Engineer: The target is a TNase-like domain-containing protein from a Candidatus Woesearchaeota archaeon.

Target sequence: MKKLLFVLILILISSCTYTGETTLEHKLEGPYLVTKVVDGDTADVIINGKTERLRFSGVNTPETDECYYQEATDELTKLILDKEVYLQQDKTDRGKYGRLLRYVYLDDLLINQHLIENGFAKAFHKYKDDTSKYELFARAEFEAIRLEKGLWKDC

Starting binder sequence: NKLEEELKQFKDELITYLKAILRHDGGGDSRDEAHLARAKRITSEITKSLNSQKFKSKDEQFKAFLDLLADALEREDSGRGKDDDQDDDDDN

Here is the predicted structure of the unmutated complex.
Amino acid sequence: MKKLLFVLILILISSCTYTGETTLEHKLEGPYLVTKVVDGDTADVIINGKTERLRFSGVNTPETDECYYQEATDELTKLILDKEVYLQQDKTDRGKYGRLLRYVYLDDLLINQHLIENGFAKAFHKYKDDTSKYELFARAEFEAIRLEKGLWKDC
Amino acid sequence: NKLEEELKQFKDELITYLKAILRHDGGGDSRDEAHLARAKRITSEITKSLNSQKFKSKDEQFKAFLDLLADALEREDSGRGKDDDQDDDDDN
Repeated sequence: MKKLLFVLILILISSCTYTGETTLEHKLEGPYLVTKVVDGDTADVIINGKTERLRFSGVNTPETDECYYQEATDELTKLILDKEVYLQQDKTDRGKYGRLLRYVYLDDLLINQHLIENGFAKAFHKYKDDTSKYELFARAEFEAIRLEKGLWKDC
Repeated sequence: NKLEEELKQFKDELITYLKAILRHDGGGDSRDEAHLARAKRITSEITKSLNSQKFKSKDEQFKAFLDLLADALEREDSGRGKDDDQDDDDDN
């Protein structure tokens, strides 16, 4: 029984059919033009003629003086600058500094997951109750470490 | 025998994962030996906790694992130098 339970964990972790969370989700908002990339988890978009600053939910990219800061910033810039994105809110709309807390989609690509999956960002583990996609992001981080992607290799 | 190999692989993978996380958190001891010891302890705690429970499905088991993982990582984070929410003020 107990050995079979651990086998079930191993099978689940190595599964390629990971579907993520199926609970109620907010509608996608957008599209919105990205006008500035500040760093790997922060960008500006135009919403109804006004500039709004996004903080990417569930991810943590390197800070200014940390290893891989420029690499994460360059990756996000390459992906979304001057392009239109869709946003998805989780439980919390804005953080304490007023930034929009969002999952960010470019077409079918969830940028938050992409950054983690390729070692440009770490997953945020502390706020799992405000991160409905935490399972998806934790799996992406596990794979990035296992495959020695990005910061997990070079830092 | 095959089950023993798979259990060992899971533990080794979890230890590798945790060691990487703890090394890159920027707090505490920077030595690999210290991070490895912490990773082994947390792996033991998580596996003991999972082994003491019965699950109805793989999904339920995995969610329990993620809860234990997040709780363990939060305990290892002394709260030093981090924000109260995801909205930090480190933009330039």

All structures and outcomes here are computed predictions, and none is a measurement.

Does D84T, in the binder's acidic tail, make a better or a worse binder?

Analyst: Neither; predicted binding stays comparable. D84 makes a backbone hydrogen bond to target Y127, whereas threonine finds no lasting contact. The pose shifts, and binder D85 releases target K96 while D90 forms a salt bridge with it, which may compensate. The starting design remains the parent.

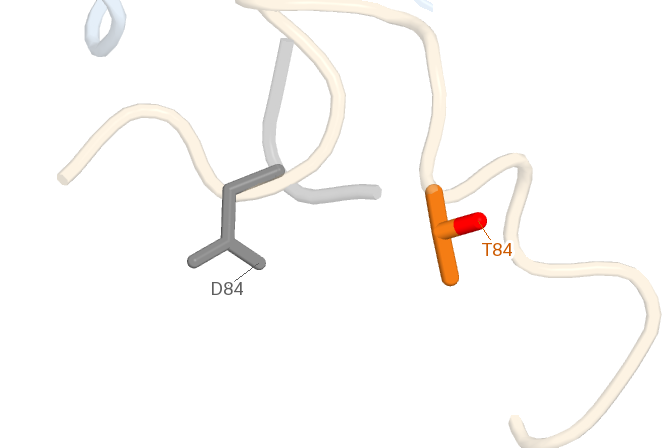
D84T, with the old binder overlaid on the new pose and no target residue near enough to draw; close-ups show old side chains gray, new ones orange and target residues blue. Each close-up shows one of several predicted models, with close polar atoms joined by dashes; the text follows the consensus of the predictions, so the two can differ.

Engineer: Does E74R, in helix 3, gain or lose affinity?

Analyst: It gains predicted affinity and becomes the parent. Glutamate rests against target K126; arginine keeps that contact and adds a hydrogen bond to the K126 backbone. Its long hydrogen-donating side chain plausibly suits this loop, although the pose also shifts, bringing binder H24 against target L151, so the gain may not be wholly local.

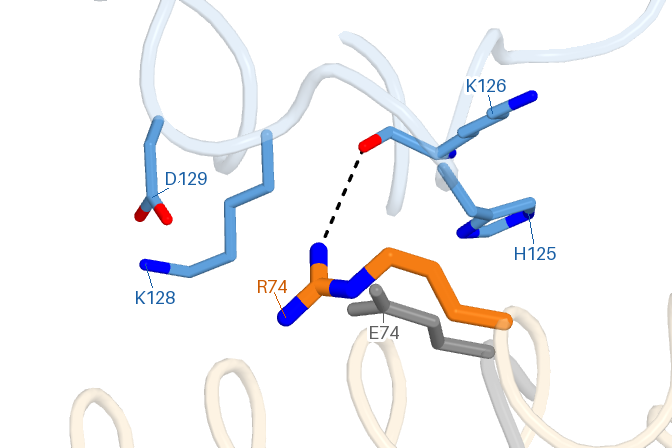
E74R with target H125, K126, K128 and D129.

Engineer: Does D88S, in the tail, improve the binder?

Analyst: No, it is predicted to be no different. D88 forms salt bridges with target R55 and R99 but sits near the like-charged E63. Serine only grazes target Y97 and R99. Lost attraction and relieved repulsion may cancel, and the parent stays.

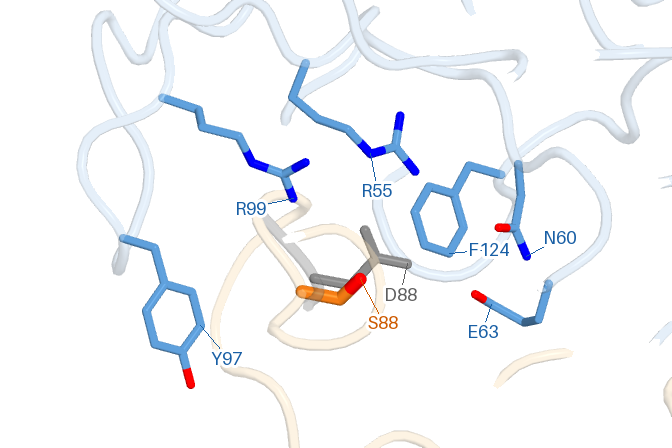
D88S with target R55, E63, Y97 and R99.

Engineer: Does H24L, in helix 1, tighten or loosen the modelled complex?

Analyst: Neither; it is about as tight. Histidine lies against target L151, W152 and C155, with a backbone hydrogen bond to K122. Leucine loses that bond and L151 but touches K122, W152 and C155. Either side chain seems able to cover this largely nonpolar patch. The parent keeps histidine.

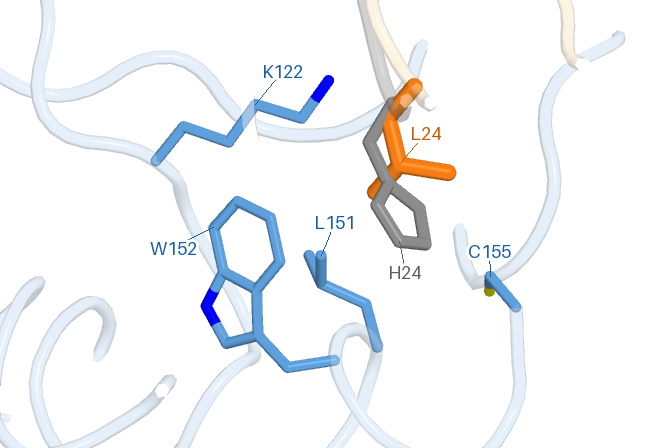
H24L with target K122, L151, W152 and C155.

Engineer: Does binding survive K82D, in the tail, intact?

Analyst: Yes, intact in the prediction. Lysine and aspartate both just brush target K126, probably too lightly for the charge reversal to matter. K82 stays.

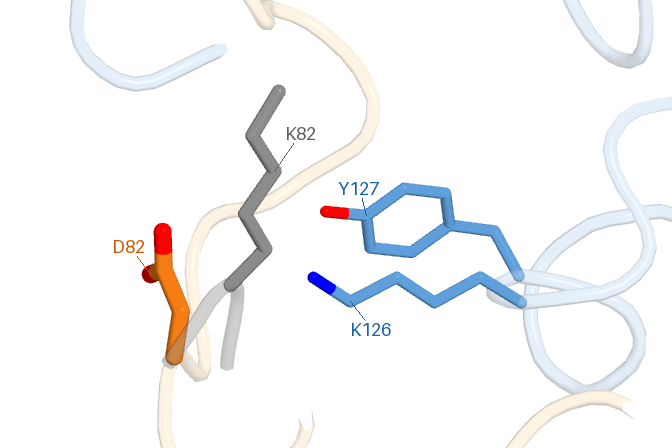
K82D with target K126 and Y127.

Engineer: Does the L50M variant, edited in helix 2, bind more tightly or more loosely than the parent?

Analyst: It is expected to bind about as well. Leucine touches target L4, and the flexible methionine reaches L8 too. Extra contact with this greasy N-terminal stretch appears to add little, so L50 stays.

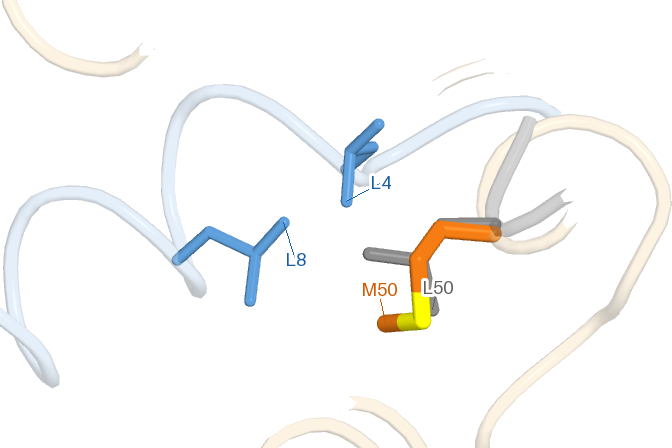
L50M with target L4 and L8.

Engineer: Is the binder better or worse with L73E, in helix 3?

Analyst: Better, by prediction, and this variant becomes the parent, with R74 retained. Leucine contacts target H125; glutamate contacts both H125 and K126. An acid plausibly suits this polar, lysine-rich loop, though it forms no salt bridge. The pose shifts as well: binder F10 leaves target L8 and L12 for F142, Y17 hydrogen-bonds to the backbone of target A138, and I21 meets target H125. That reseating of helix 1 may contribute.

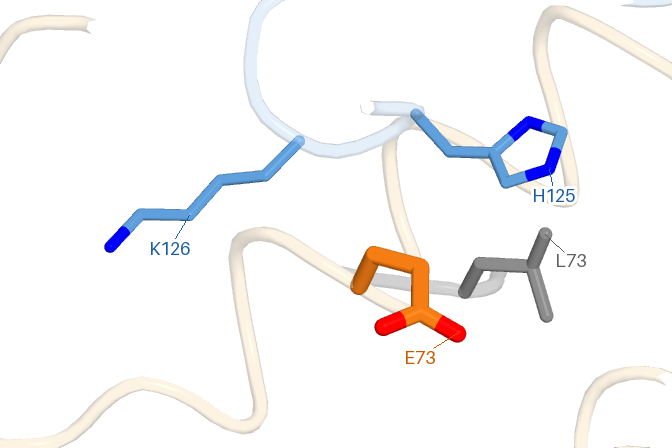
L73E with target H125 and K126.

Engineer: Is affinity gained or lost with D67Y, also in helix 3?

Analyst: Neither; computed affinity is conserved. Aspartate forms a salt bridge with target K128, while tyrosine has no stable partner. Tail contacts rearrange too, but the bridge looks dispensable. The parent is unchanged.

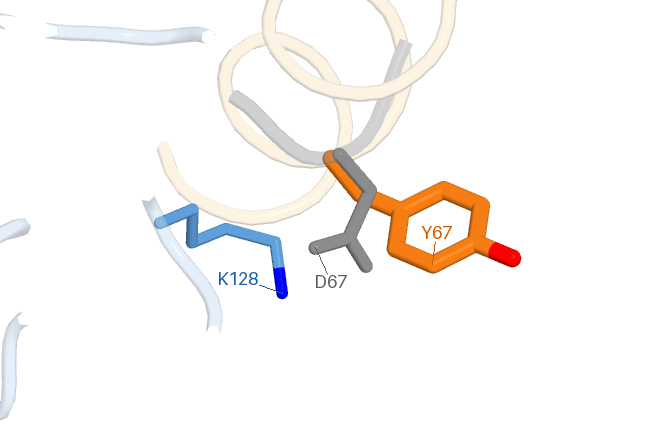
D67Y with target K128.

Engineer: Does D89A, in the tail, make a better binder?

Analyst: No, the prediction is much the same. D89 makes a backbone hydrogen bond to target R99 and lies near the acidic E63. Alanine gives up both and skims target Y97, perhaps an even trade. D89 stays.

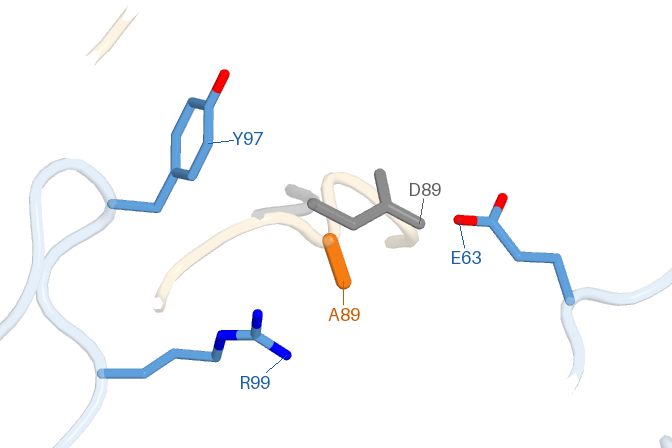
D89A with target E63, Y97 and R99.

Engineer: Does A70S, in helix 3, tighten or loosen the complex?

Analyst: Neither, in the model. Serine keeps alanine's contact with target K128 and adds a hydrogen bond to the H125 backbone. A hydroxyl must give up water to make such a bond, which may limit the benefit, and binder D91 loses contacts elsewhere. The parent keeps alanine.

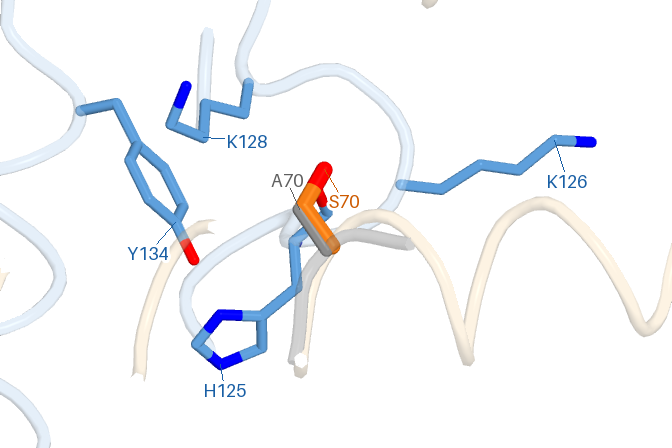
A70S with target H125, K126, K128 and Y134.

Engineer: Does binding hold up with D90G, near the tail's end?

Analyst: Yes, it is predicted to hold level. Aspartate leans on target Y97, whereas glycine hardly reaches E63. Binder D88 swaps its salt bridge with target R55 for one with K96, suggesting an adaptable tail. The edit is not kept.

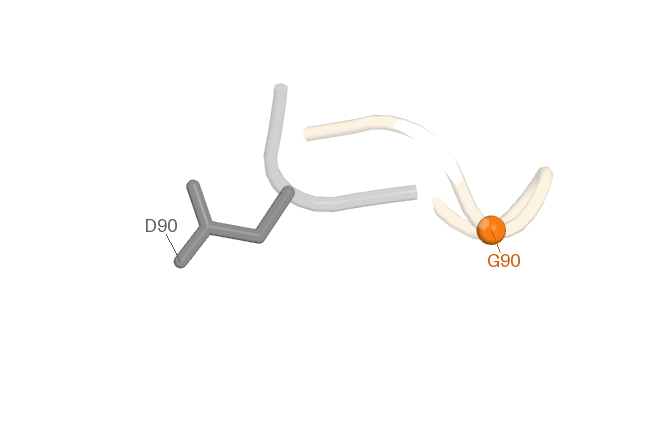
D90G, with the old binder overlaid on the new pose and no target residue near enough to draw.

Engineer: And does D90L bind more tightly or more loosely?

Analyst: Neither; modelled binding is similar. Leucine rests on target Y97 as aspartate does. With acid, glycine and hydrophobe all comparable, this side chain seems to matter little. D90 stays.

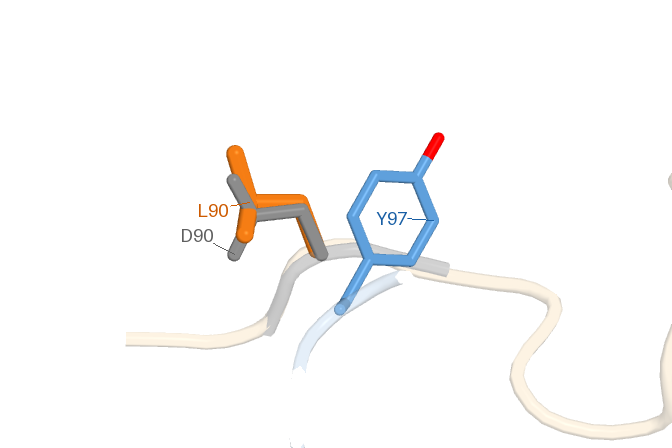
D90L with target Y97.

Engineer: Does D88E make the binder better or worse?

Analyst: It stays comparable in the prediction. The longer acid trades salt bridges with target R55 and R99 for one with K126, hydrogen-bonds to Y127 and keeps touching F124. Binder D90 picks up a bridge to target R99. Since serine is also tolerated in the earlier parent, no particular pairing at 88 looks essential. D88 stays.

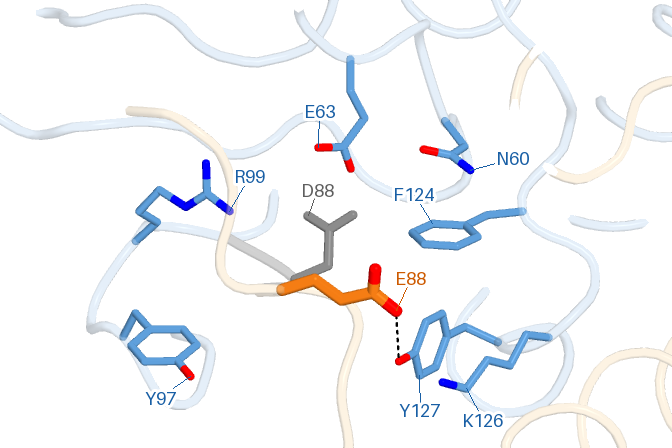
D88E with target R99, F124, K126 and Y127.

Engineer: Does D91I, the next-to-last residue, gain or lose affinity?

Analyst: Predicted affinity is conserved. D91 touches target V38, hydrogen-bonds to T42 and forms a salt bridge with R99, but is close to the acidic D39. Isoleucine lies against target Y97 instead. Nonpolar contact and less repulsion may offset the lost bonds. The parent stands.

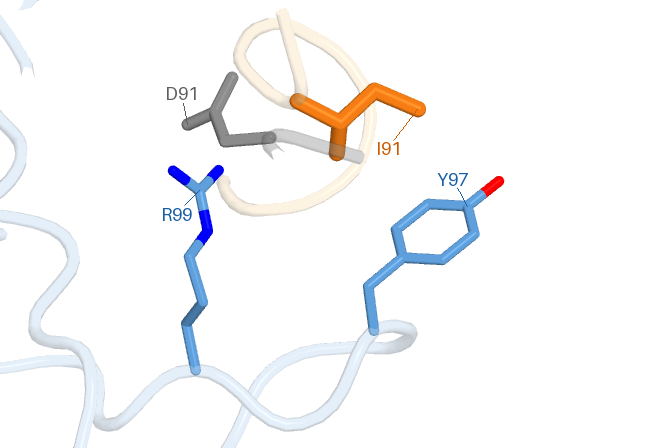
D91I, with the old binder overlaid on the new pose, and target Y97 and R99.

Engineer: Does D89G improve on the parent?

Analyst: No, it is computed to be no different. Like alanine, glycine loses the backbone bond to target R99 and the unfavorable neighbor E63, only brushing Y97 and R99. Position 89 apparently needs no side chain, and the edit is not carried forward.

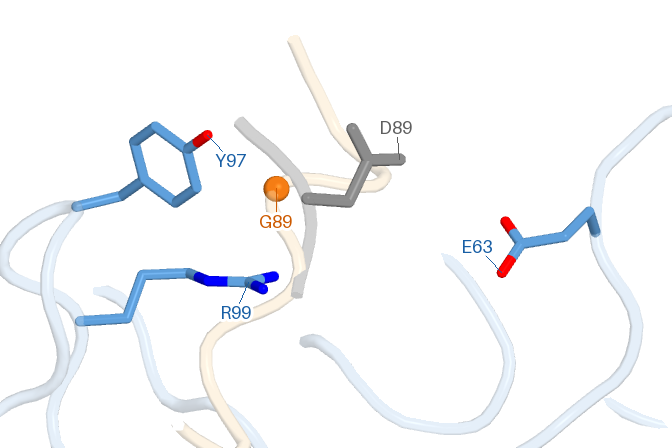
D89G with target E63, Y97 and R99.

Engineer: Does D83E, earlier in the tail, tighten or loosen the complex?

Analyst: Neither; modelled binding is unchanged. Aspartate grazes target K96, and glutamate makes no persistent contact. Binder D89 takes over target R55 from D88, so neighboring acids may stand in for each other. D83 stays.

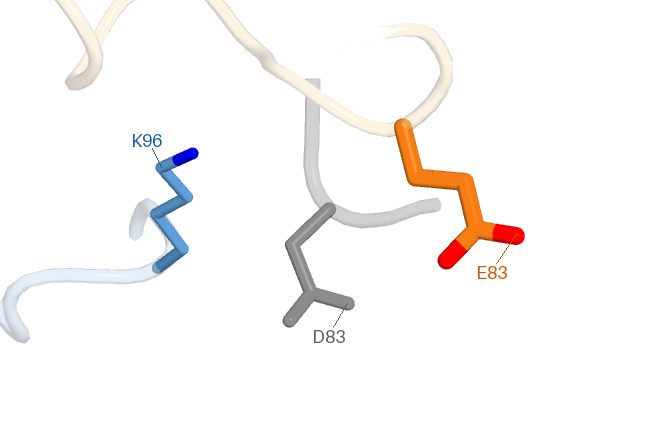
D83E with target K96.

Engineer: Does binding survive D67E, back in helix 3?

Analyst: Yes, at about the same predicted strength. Glutamate preserves the salt bridge with target K128 and lies closer against it. As tyrosine is equally tolerated without that bridge, the pairing probably contributes little. D67 stays.

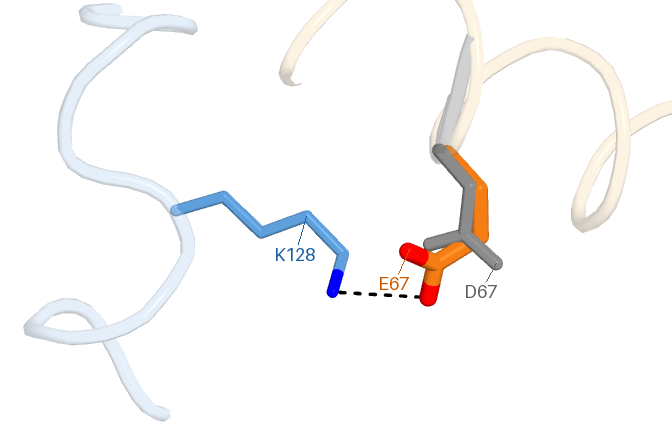
D67E with target K128.

Engineer: Is binding tighter or looser with D87E, in the middle of the tail?

Analyst: About the same, as predicted. D87 nestles against target G95, Y97 and R99, hydrogen-bonding to the backbone from K96 through R99. Glutamate, perhaps too long for that niche, keeps only the R99 salt bridge, and binder D84 and D85 lose contacts too. The contacts do not explain why this costs so little. The parent is retained.

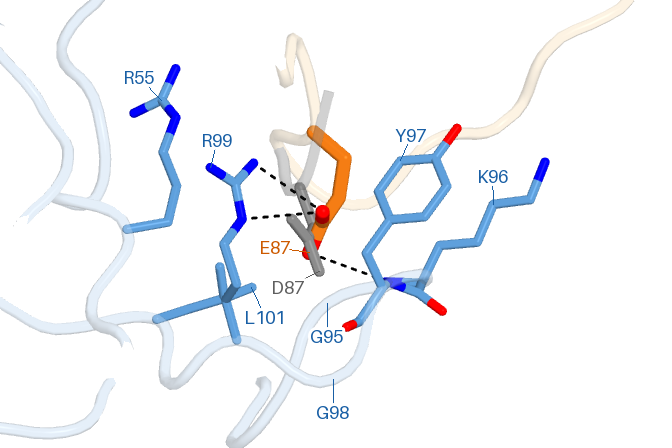
D87E with target G95, K96, Y97, G98 and R99.

Engineer: Which design is best overall?

Analyst: The one carrying L73E+E74R. It is predicted to bind far better than the starting design, and its interface is modelled with confidence.

Final binder sequence: NKLEEELKQFKDELITYLKAILRHDGGGDSRDEAHLARAKRITSEITKSLNSQKFKSKDEQFKAFLDLLADAERREDSGRGKDDDQDDDDDN

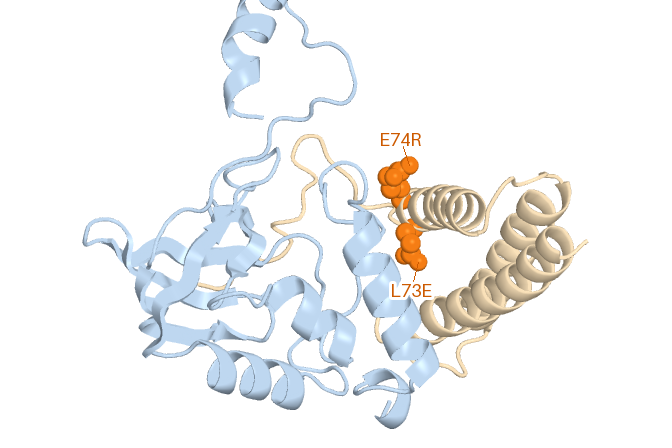
The whole final complex, with the target pale blue, the binder pale orange and the side chains changed by L73E+E74R as orange spheres.

Engineer: What does this target want from a binder?

Analyst: The predictions favor long, charged side chains facing the target loop from H125 to D129. Binder E73 lies against H125 and K126, while R74 touches K126 and, in the final complex, forms a salt bridge with D129.

Aromatic and nonpolar residues cover the neighboring target helix. Binder F10, Y17 and A20 meet its F142 and I145, with Y17 hydrogen-bonding to E141, and binder F62 and L66 sit around its A138. None of these is varied, so their importance is inferred from structure alone. At binder position 24, histidine or leucine serves against target W152.

The acidic tail lies among target R55, K96, R99 and Y127, yet every single edit tried there leaves predicted binding comparable. No variant is clearly worse than its parent, so the cautions are modest: avoid returning to leucine at 73 or glutamate at 74, and avoid treating an extra hydrogen bond, salt bridge or greasy contact as a gain in itself.